# Nanobody design against a GNAT family acetyltransferase from Bacillota

Target acetyltransferase, possibly a single domain of the full protein: MHFSTDSNIPLNQLVNLYNDVGWSNYTTNPTKLKEAIINSLHVLSLWENETLIGLIRTVGDGVSIIYIQDLLILKPFQNKGLGSQLLTTTLNK

Starting nanobody, numbered sequentially along the chain rather than by an antibody scheme: QVQLVESGGGVVQAGGSLRLSCAASGSISSNSIMAWYRQAPGNVRRLVAAITSGGRIINYEDSVRGRFTISRDNAENTVSLQMNSLKPEDTAIYYCNVQNVPPGRLGAEDSWGQGTQVTVSS

Modelled complex:
């Protein structure tokens, strides 16, 4: 299990994560979703090997305001503190 | 597509043990997630346990934690569920699930077995 700050995430992994948690409206236009991730202020992803387990992204000016836009964990791995780890790690940056 | 076959279900007395096994045929990617779900009569299908391909991320439903153990054998393309200290409330149809995310394809490939009945009598 490892964290990554690389906002260039494979489309198949993004689509899988968003669809898994029921956010299928975000995956109707996968290219637009990927562009939104790339243009986010902060991106932190959680991986096991090549499997995207979770993602957090923030938006804002990085000075006056930082807003948590998305925080997702694959349903099978929810409720074991992974979302809190993503949040805490992102806020400490 | 992955085809899944469950085995190991049956009838057992409370306090007993069963081991479920699920054999996957077809190509399983190195980024797949394997899981067991269960559905009791009149209820929705709920997660029991899930395991990543590396085996390093494992999750259990709270009611089975400490009693059930999920394991996977990538060489045999199998996932197993060792169920100990069984209770009547564990009675359900247990389903094997594989979530595949192959490179170069959009959308998840979600495969389900037909289910195996587990009945725990008091």
């Amino acid at each position: 299990m490892h964290f990554s700050t690389d906002s260039n995430i494979p489309l198949n992994q993004l689509v899988n994560l968003y669809n898994d948690v029921g956010w299928s409206n975000y995956t109707t236009n996968p290219t637009k979703l990927k562009e939104a991730i790339i243009n986010s202020l902060h991106v932190l992803s959680l991986w096991e090997n090549e499997t995207l387990i979770g993602l957090i992204r923030t938006v804002g000016d990085g000075v006056s305001i930082i807003y948590i836009q998305d925080l997702l964990i694959l349903k099978p791995f929810q409720n074991k503190g992974l979302g809190s780890q993503l949040l805490t790690t992102t806020l400490n940056k | 597509q992955v085809q899944l076959v469950e085995s190991g279900g049956g009838v057992v007395q409370a306090g007993g043990s069963l081991r479920l096994s699920c054999a996957a045929s077809g190509s399983i990617s190195s980024n797949s997630i394997m899981a067991w779900y269960r559905q009791a009569p009149g209820n929705v299908r709920r997660l029991v346990a899930a395991i990543t391909s590396g085996g390093r991320i494992i999750n259990y439903e709270d009611s089975v934690r400490g009693r059930f153990t999920i394991s996977r054998d990538n060489a045999e393309n199998t996932v197993s569920l060792q169920m100990n200290s069984l209770k009547p409330e564990d009675t359900a149809i247990y389903y094997c699930n594989v979530q595949n995310v192959p490179p170069g394809r959009l959308g998840a490939e979600d495969s389900w077995g037909q289910g195996t009945q587990v009945t725990v009598s008091s």

Every structure and outcome described here was predicted, and none was measured.

## 1. Histidine in place of Gln99

The first variant put histidine in place of Gln99, a CDR3 residue that hydrogen-bonded to Asn16 on a target helix. It came out behind the starting design in the prediction and was set aside. The variant could not be placed reliably on the target, so its contacts were unknown. Histidine is stiffer than glutamine and may have had more trouble reaching a polar partner at a good angle.

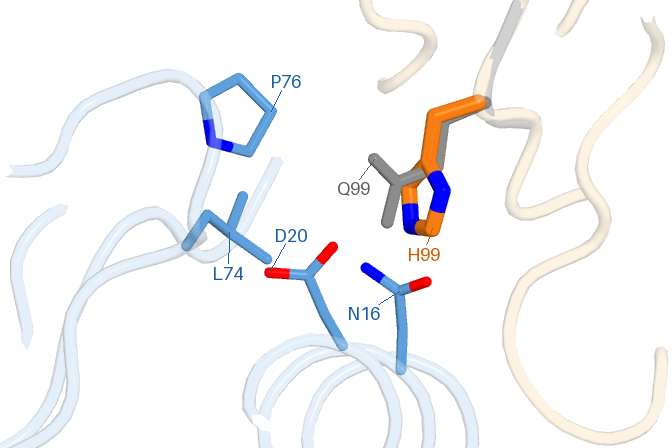
Histidine in place of Gln99, overlaid on the earlier pose near target Asn16, Asp20, Leu74 and Pro76, with the old side chain gray, the new one orange and the target's residues blue. These views use one predicted model apiece and draw its polar contacts as dashes; the text follows the consensus of the predictions, so the two can differ.

## 2. Arginine in place of Gln99

Next came arginine in place of Gln99, again replacing the hydrogen-bond partner of target Asn16. The modelled interface improved, and this variant became the incumbent, the design to beat. Arg99 kept the bond to Asn16 and added a salt bridge with target Asp20, one helical turn further along. Its length and positive charge probably let it serve both residues at once.

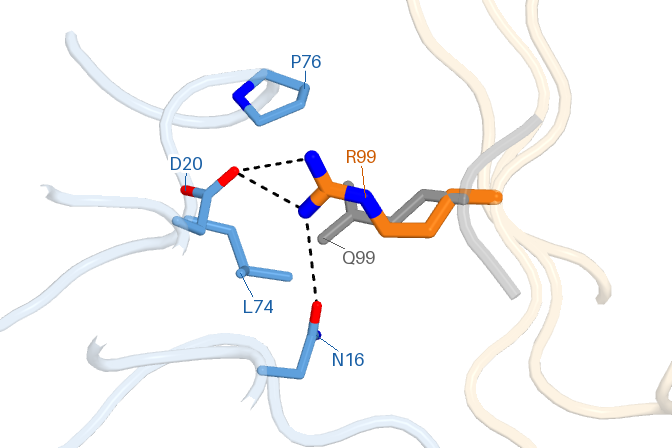
Arginine in place of Gln99, with target Asn16, Asp20, Leu74 and Pro76.

## 3. Histidine in place of Arg56

In CDR2, Arg56 lay against Glu48 on a target strand and hydrogen-bonded to it through the backbone. Histidine in place of Arg56 was predicted to be harmless but no help, so the incumbent stayed. His56 retained the backbone bond and the packing, and its side chain also bonded to Glu48. The arginine had formed no salt bridge there, which may explain why its charge was dispensable.

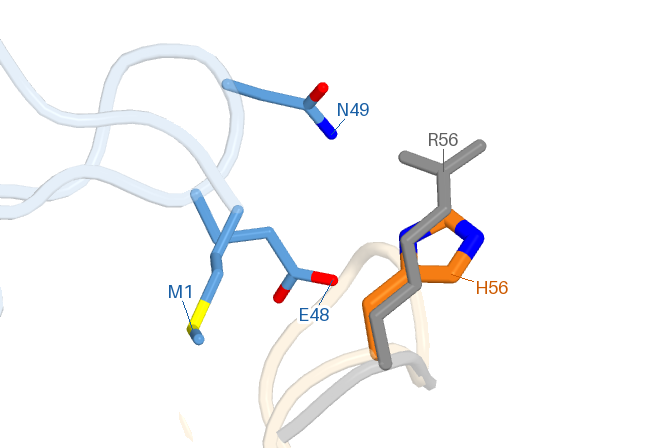
Histidine in place of Arg56, beside target Met1, Glu48 and Asn49.

## 4. Aspartate in place of Asn31

This variant carried aspartate in place of Asn31, a CDR1 residue that rested on target Glu50 and Thr51 and made a backbone hydrogen bond to the latter. It fell far behind in the prediction and was dropped. No dependable pose emerged. Because the two side chains are almost the same shape, charge was the likely cause: the substitution put a carboxylate near the target's acidic Glu50 and Glu48.

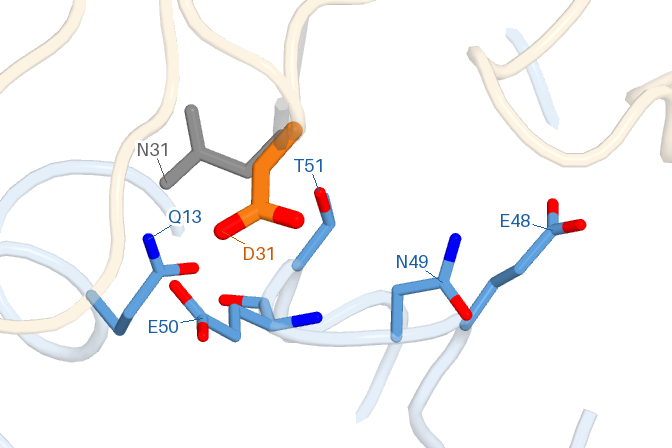
Aspartate in place of Asn31, overlaid on the earlier pose near target Glu48, Glu50 and Thr51.

## 5. Alanine in place of Gly54

Gly54 in CDR2 made a backbone hydrogen bond to target Glu48. With alanine in place of Gly54, the prediction was essentially level, and the incumbent was retained. Ala54 packed against Glu48, but the hydrogen bond was gone. The small gain and the small loss may have cancelled.

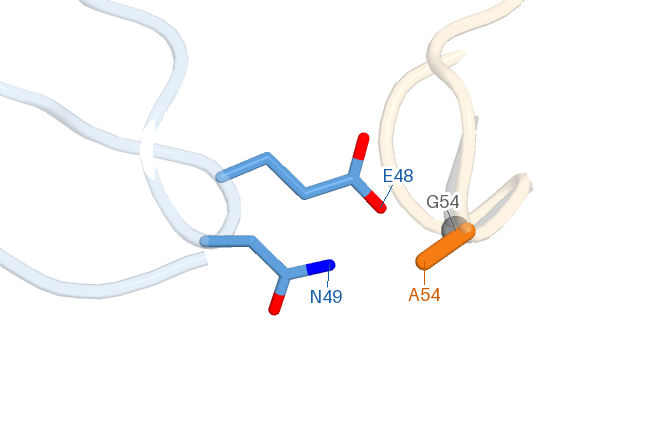
Alanine in place of Gly54, next to target Glu48 and Asn49.

## 6. Glutamate in place of Ile51

The substitution here was glutamate in place of Ile51, a CDR2 residue that only grazed target Phe77. It was predicted to be very harmful and was not kept. The variant's position on the target was uncertain, and so light a contact hardly accounted for the loss. This isoleucine usually points into a nanobody's own core, so burying a charge there may have disturbed the support for CDR2.

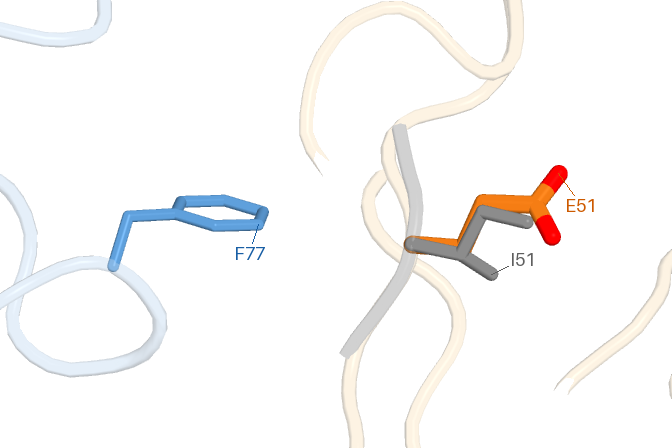
Glutamate in place of Ile51, overlaid on the earlier pose near target Phe77.

## 7. Histidine in place of Ser32 and serine in place of Thr52

This variant combined histidine in place of Ser32 in CDR1 with serine in place of Thr52 in CDR2. Ser32 had brushed target Thr51, while Thr52 had hydrogen-bonded to target Glu48 and packed against both it and Phe77. The pair came out behind in the prediction, leaving the incumbent unchanged. Neither new residue could be located with confidence. Extra bulk at 32 or the missing methyl group at 52 could have been responsible, and the variant did not separate them.

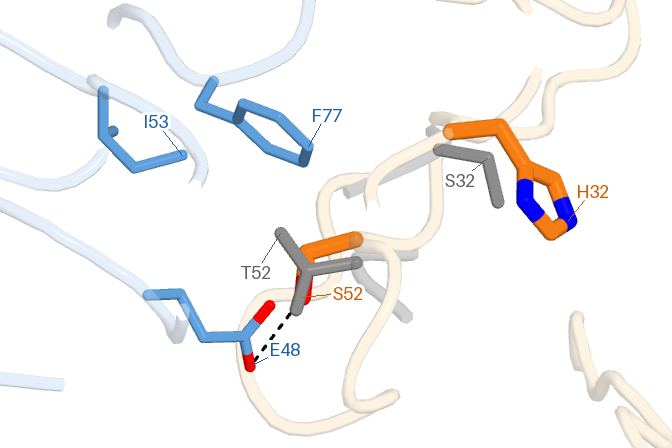
The variant with histidine in place of Ser32 and serine in place of Thr52, shown with target Glu48, Ile53 and Phe77.

## 8. Tyrosine in place of Asn31

Tyrosine in place of Asn31 revisited the CDR1 residue that touched target Glu50 and bonded to Thr51. The substitution was predicted to be helpful, and it joined Arg99 in the incumbent. Tyr31 had no consistent contact with the target, so the contacts did not explain the gain. Taken with the aspartate result, this suggested that the asparagine's interactions were dispensable, whereas a negative charge was poorly tolerated.

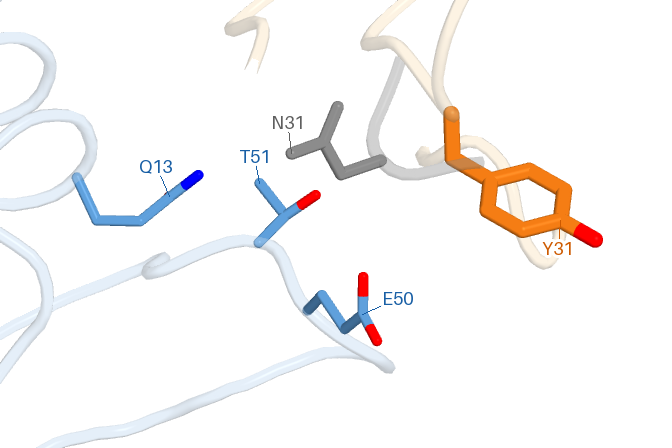
Tyrosine in place of Asn31, with target Gln13, Glu50 and Thr51.

## 9. Histidine in place of Thr52

Binder Thr52 sat against target Glu48 and Phe77, hydrogen-bonding to the glutamate. With histidine in place of Thr52, the modelled interface deteriorated sharply, and threonine was kept. The variant gave no trustworthy pose. An imidazole ring was probably too large for a space that suited a short, branched side chain.

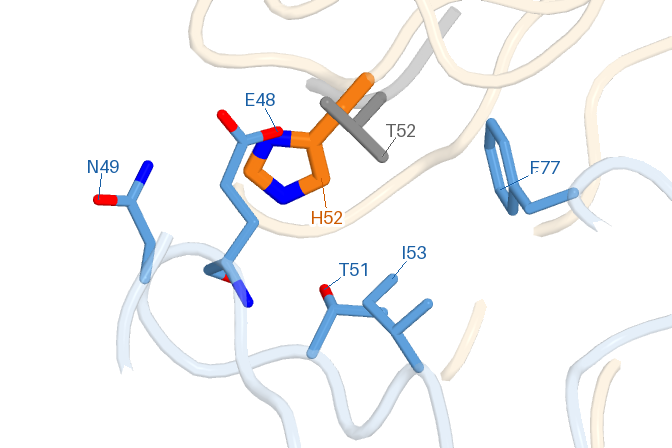
Histidine in place of Thr52, overlaid on the earlier pose among target Glu48, Thr51, Ile53 and Phe77.

## 10. Leucine in place of Val101

In CDR3, Val101 packed along Asn12, Gln13 and Asn16 of the target helix and made a backbone hydrogen bond to Asn12. Leucine in place of Val101 came out behind in the prediction, and the incumbent stood. Leu101 touched only Asn16, and the backbone bond had disappeared. The longer side chain may have shifted the loop away from the start of the helix, with nothing in this variant to compensate.

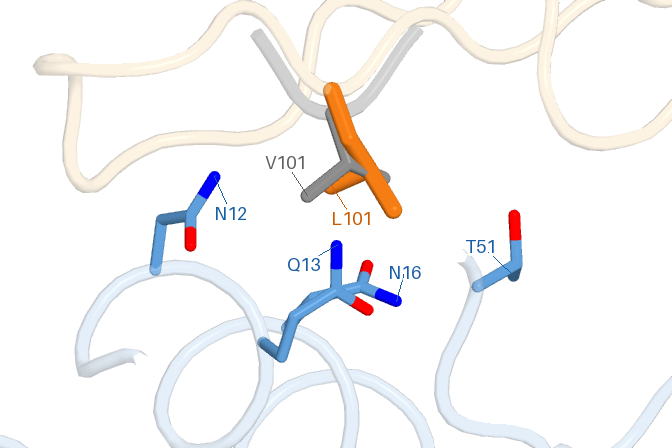
Leucine in place of Val101, alongside target Asn12, Gln13 and Asn16.

## 11. Leucine in place of Ile57

The next substitution was leucine in place of Ile57, a CDR2 residue that packed against Glu48 and a hydrophobic target patch formed by Met1, Ile53 and Phe77. This variant came out ahead in the prediction and became the incumbent. Leu57 stayed on the hydrophobic patch but, in this model, left Glu48. Binder Thr52 also lost its hydrogen bond to that glutamate, and binder Arg56 lost its hold on it. Leucine's different branching may have fitted the patch better, although the contacts showed only losses. The bonds to Glu48 appeared not to be essential.

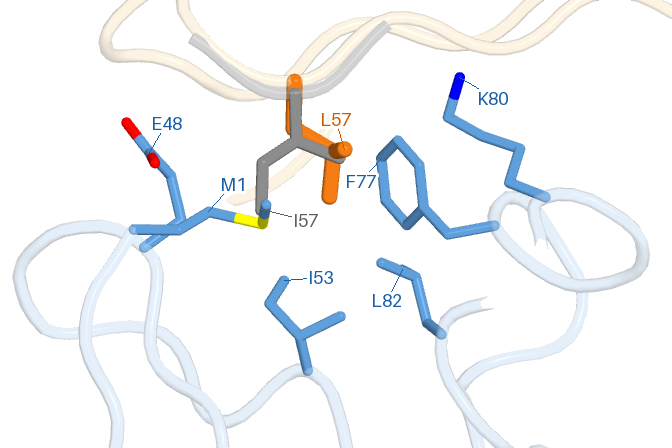
Leucine in place of Ile57, among target Met1, Glu48, Ile53, Phe77, Lys80 and Leu82.

## 12. Leucine in place of Val101 and asparagine in place of Gly107

Two CDR3 substitutions came together: leucine in place of Val101 and asparagine in place of Gly107. The valine had contacted target Asn12, Gln13 and Asn16, and the glycine had skimmed target Val15. The modelled interface improved, and both were carried forward.

Leu101 again touched only Asn16, Asn107 lightly met target Val15 and Asn19, and binder Ala108 now packed against Asn16. The loop may have settled differently along the helix. It would be tempting to credit Asn107, since Leu101 alone had been unfavorable. However, Asn107 was never tried alone, and Leu57 had entered the background in the meantime, so the gain could be assigned only to the pair.

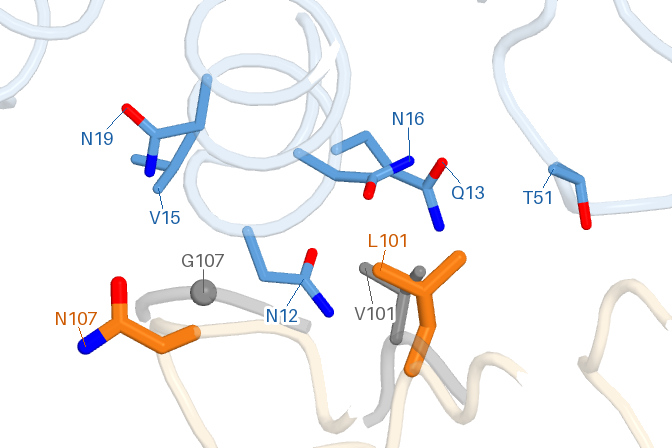
Leucine in place of Val101 and asparagine in place of Gly107, with target Asn12, Gln13, Val15, Asn16 and Asn19.

## 13. Serine in place of Thr52 and histidine in place of Arg99

This variant paired serine in place of Thr52 with histidine in place of Arg99. In the incumbent, Thr52 packed against target Glu48 and Phe77, and Arg99 engaged target Asn16 and Asp20. The combination was predicted to be very harmful and was discarded.

Ser52 hydrogen-bonded to Glu48 but no longer reached Phe77. His99 kept the bond to Asn16 without the salt bridge, and binder Ala108 came away from Asn16. New contacts from binder Gly54, Leu57 and Leu101, to target Glu48, Leu82 and Asn12 respectively, did not rescue the variant. The lost salt bridge and the lost packing on Phe77 were both plausible causes, but their shares were unknown.

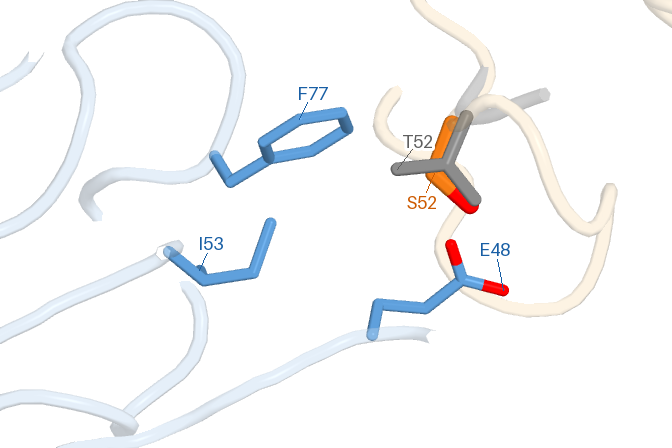
Serine in place of Thr52, with target Glu48, Ile53 and Phe77.

## 14. Arginine in place of Ser30

Ser30 in CDR1 had no persistent contact with the target. Arginine in place of Ser30 made no appreciable difference to the prediction, and the incumbent remained. Arg30 found no steady partner either, probably because the position lay outside the interface. The contact between binder Ala108 and target Asn16 vanished at no evident cost, suggesting that it was marginal.

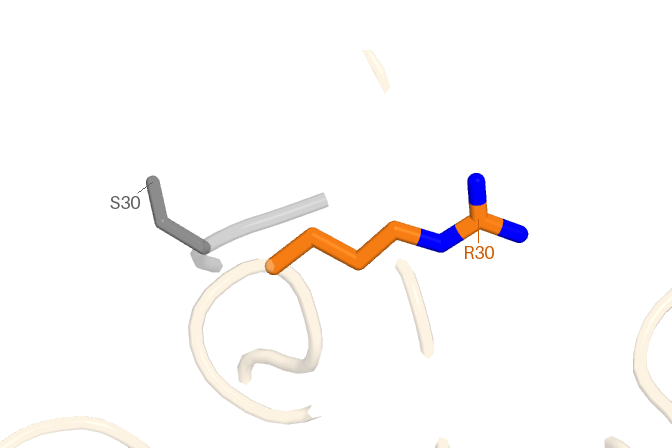
Arginine in place of Ser30, with no target residue close enough to be drawn.

## 15. Glycine in place of Ala50

At the start of CDR2, Ala50 packed against Pro76 and Phe77 in a target loop. Glycine in place of Ala50 came out far behind in the prediction and was not adopted. Gly50 lost Pro76 and kept only a faint touch on Phe77. Elsewhere, binder Ile33 picked up target Thr51, and binder Ala108 left target Asn16. Removing the methyl group probably opened a gap in a snug hydrophobic contact, and glycine may also have loosened the binder's strand.

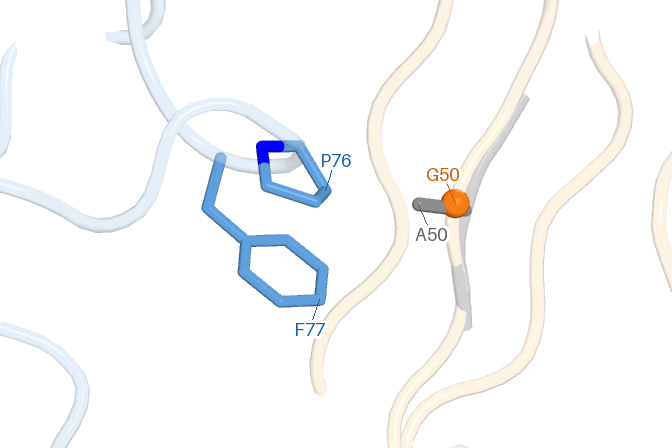
Glycine in place of Ala50, facing target Pro76 and Phe77.

## 16. Serine in place of Leu106

Leu106 in CDR3 covered a second nonpolar patch, made of target Leu11, Val15 and Pro30. The modelled interface deteriorated badly with serine in place of Leu106, so the leucine stayed. Ser106 made only glancing contact with target Asn12 and Val15. It was probably too short and too polar to bury that surface.

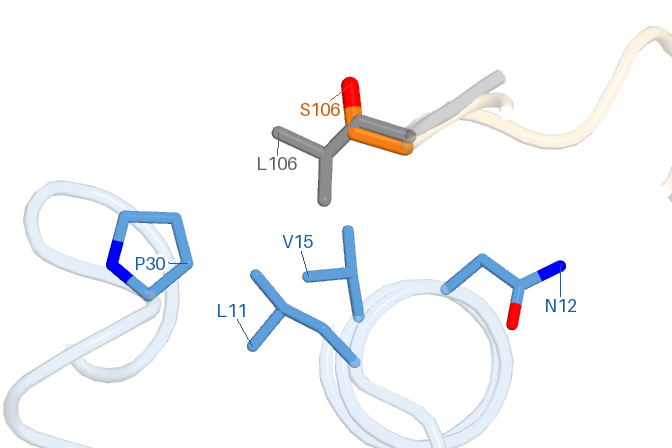
Serine in place of Leu106, with target Leu11, Asn12, Val15 and Pro30.

## 17. Histidine in place of Leu106

Histidine in place of Leu106 set a larger polar residue at the position covering target Leu11, Val15 and Pro30. This substitution was also predicted to be very harmful, and the incumbent held. His106 packed against Leu11 alone. Since neither a small nor a large polar side chain could stand in for leucine, the patch appeared to need aliphatic character as well as size.

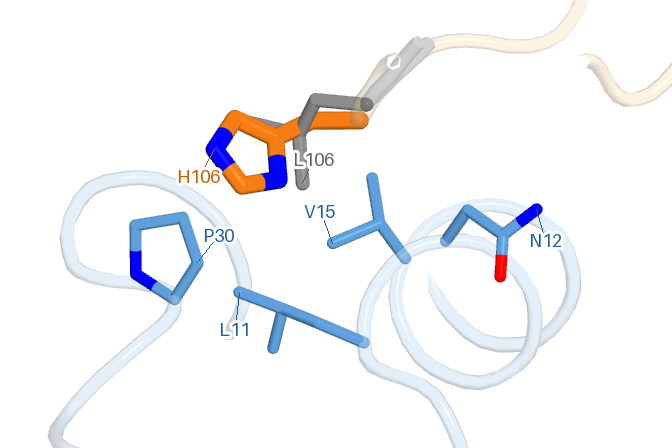
Histidine in place of Leu106, with target Leu11, Asn12, Val15 and Pro30.

## 18. Asparagine in place of Tyr31 and isoleucine in place of Leu57

Asparagine in place of Tyr31 and isoleucine in place of Leu57 restored two starting residues. Tyr31 had no regular target contact, while Leu57, in the incumbent's model, touched target Met1, Glu48, Ile53, Phe77 and Lys80. The variant came out behind in the prediction and was not kept.

Asn31 regained its contacts with target Glu50 and Thr51, and Ile57 made the same contacts as leucine apart from Lys80. Binder Thr52 and Gly54 hydrogen-bonded to target Glu48, binder Ile33 touched target Thr51, and binder Ala108 lost target Asn16. The result agreed with the earlier individual gains from Tyr31 and Leu57, without showing which reversal cost more. Once again, extra hydrogen bonds around Glu48 had not meant a better prediction.

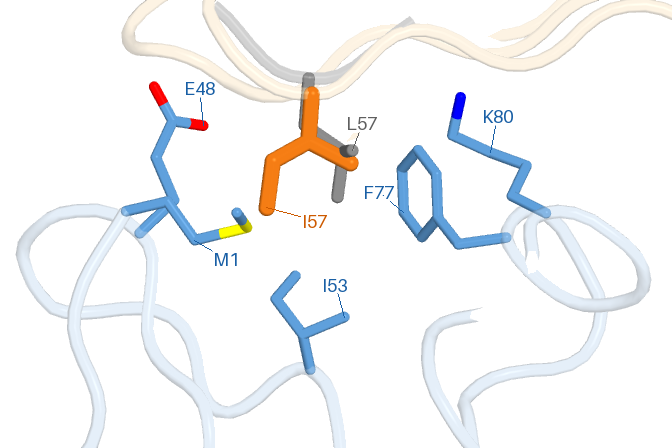
Isoleucine in place of Leu57, with target Met1, Glu48, Ile53, Phe77 and Lys80.

The best design overall was variant 12, which differed from the start by Tyr31, Leu57, Arg99, Leu101 and Asn107. It came out far ahead of the starting nanobody in the prediction, although its modelled interface was only moderately certain.

Final nanobody: QVQLVESGGGVVQAGGSLRLSCAASGSISSYSIMAWYRQAPGNVRRLVAAITSGGRLINYEDSVRGRFTISRDNAENTVSLQMNSLKPEDTAIYYCNVRNLPPGRLNAEDSWGQGTQVTVSS

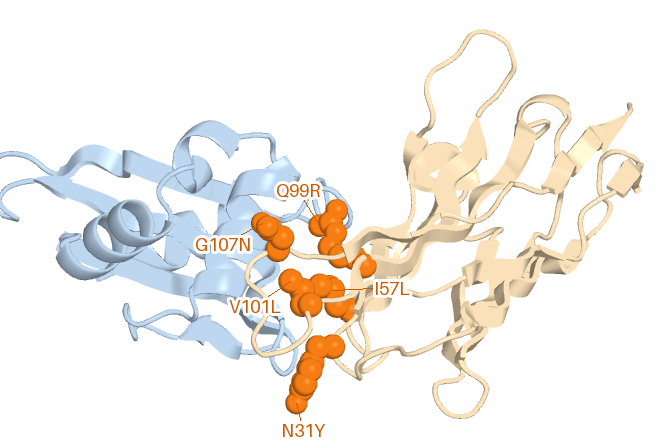
The whole final complex, with the target pale blue, the binder pale orange and the side chains that differ from the start shown as orange spheres.

## What the target wants from a binder

The predictions favored close nonpolar packing around target Pro76 and Phe77, extending to Met1 and Ile53. On the binder, this meant alanine rather than glycine at 50, leucine rather than isoleucine at 57, and compact threonine at 52. Binder Ile33 and Leu47 added to the packing, Asn59 hydrogen-bonded to the backbone of target Pro76 and Gln78, and the backbone of Ile58 bonded to target Lys80, though these four residues were never varied. Binder Arg65 lay near the like-charged target Lys80, a possible liability that also went untested.

On the helical side, the predictions favored a long, positively charged residue at binder position 99 to reach target Asn16 and Asp20, and leucine at 106 to cover target Leu11, Val15 and Pro30. Binder Leu101 and Asn107 were supported only as a pair. Tyrosine was preferred at 31 for reasons the contacts did not reveal, and positions 30, 54 and 56 tolerated the substitutions tried.

The predictions argued against acidic residues at binder positions 31 and 51, histidine at 52 or 99, and polar side chains at 106. They gave little reason to chase hydrogen bonds to target Glu48, and more reason to keep both nonpolar patches covered and the salt bridge to target Asp20 intact.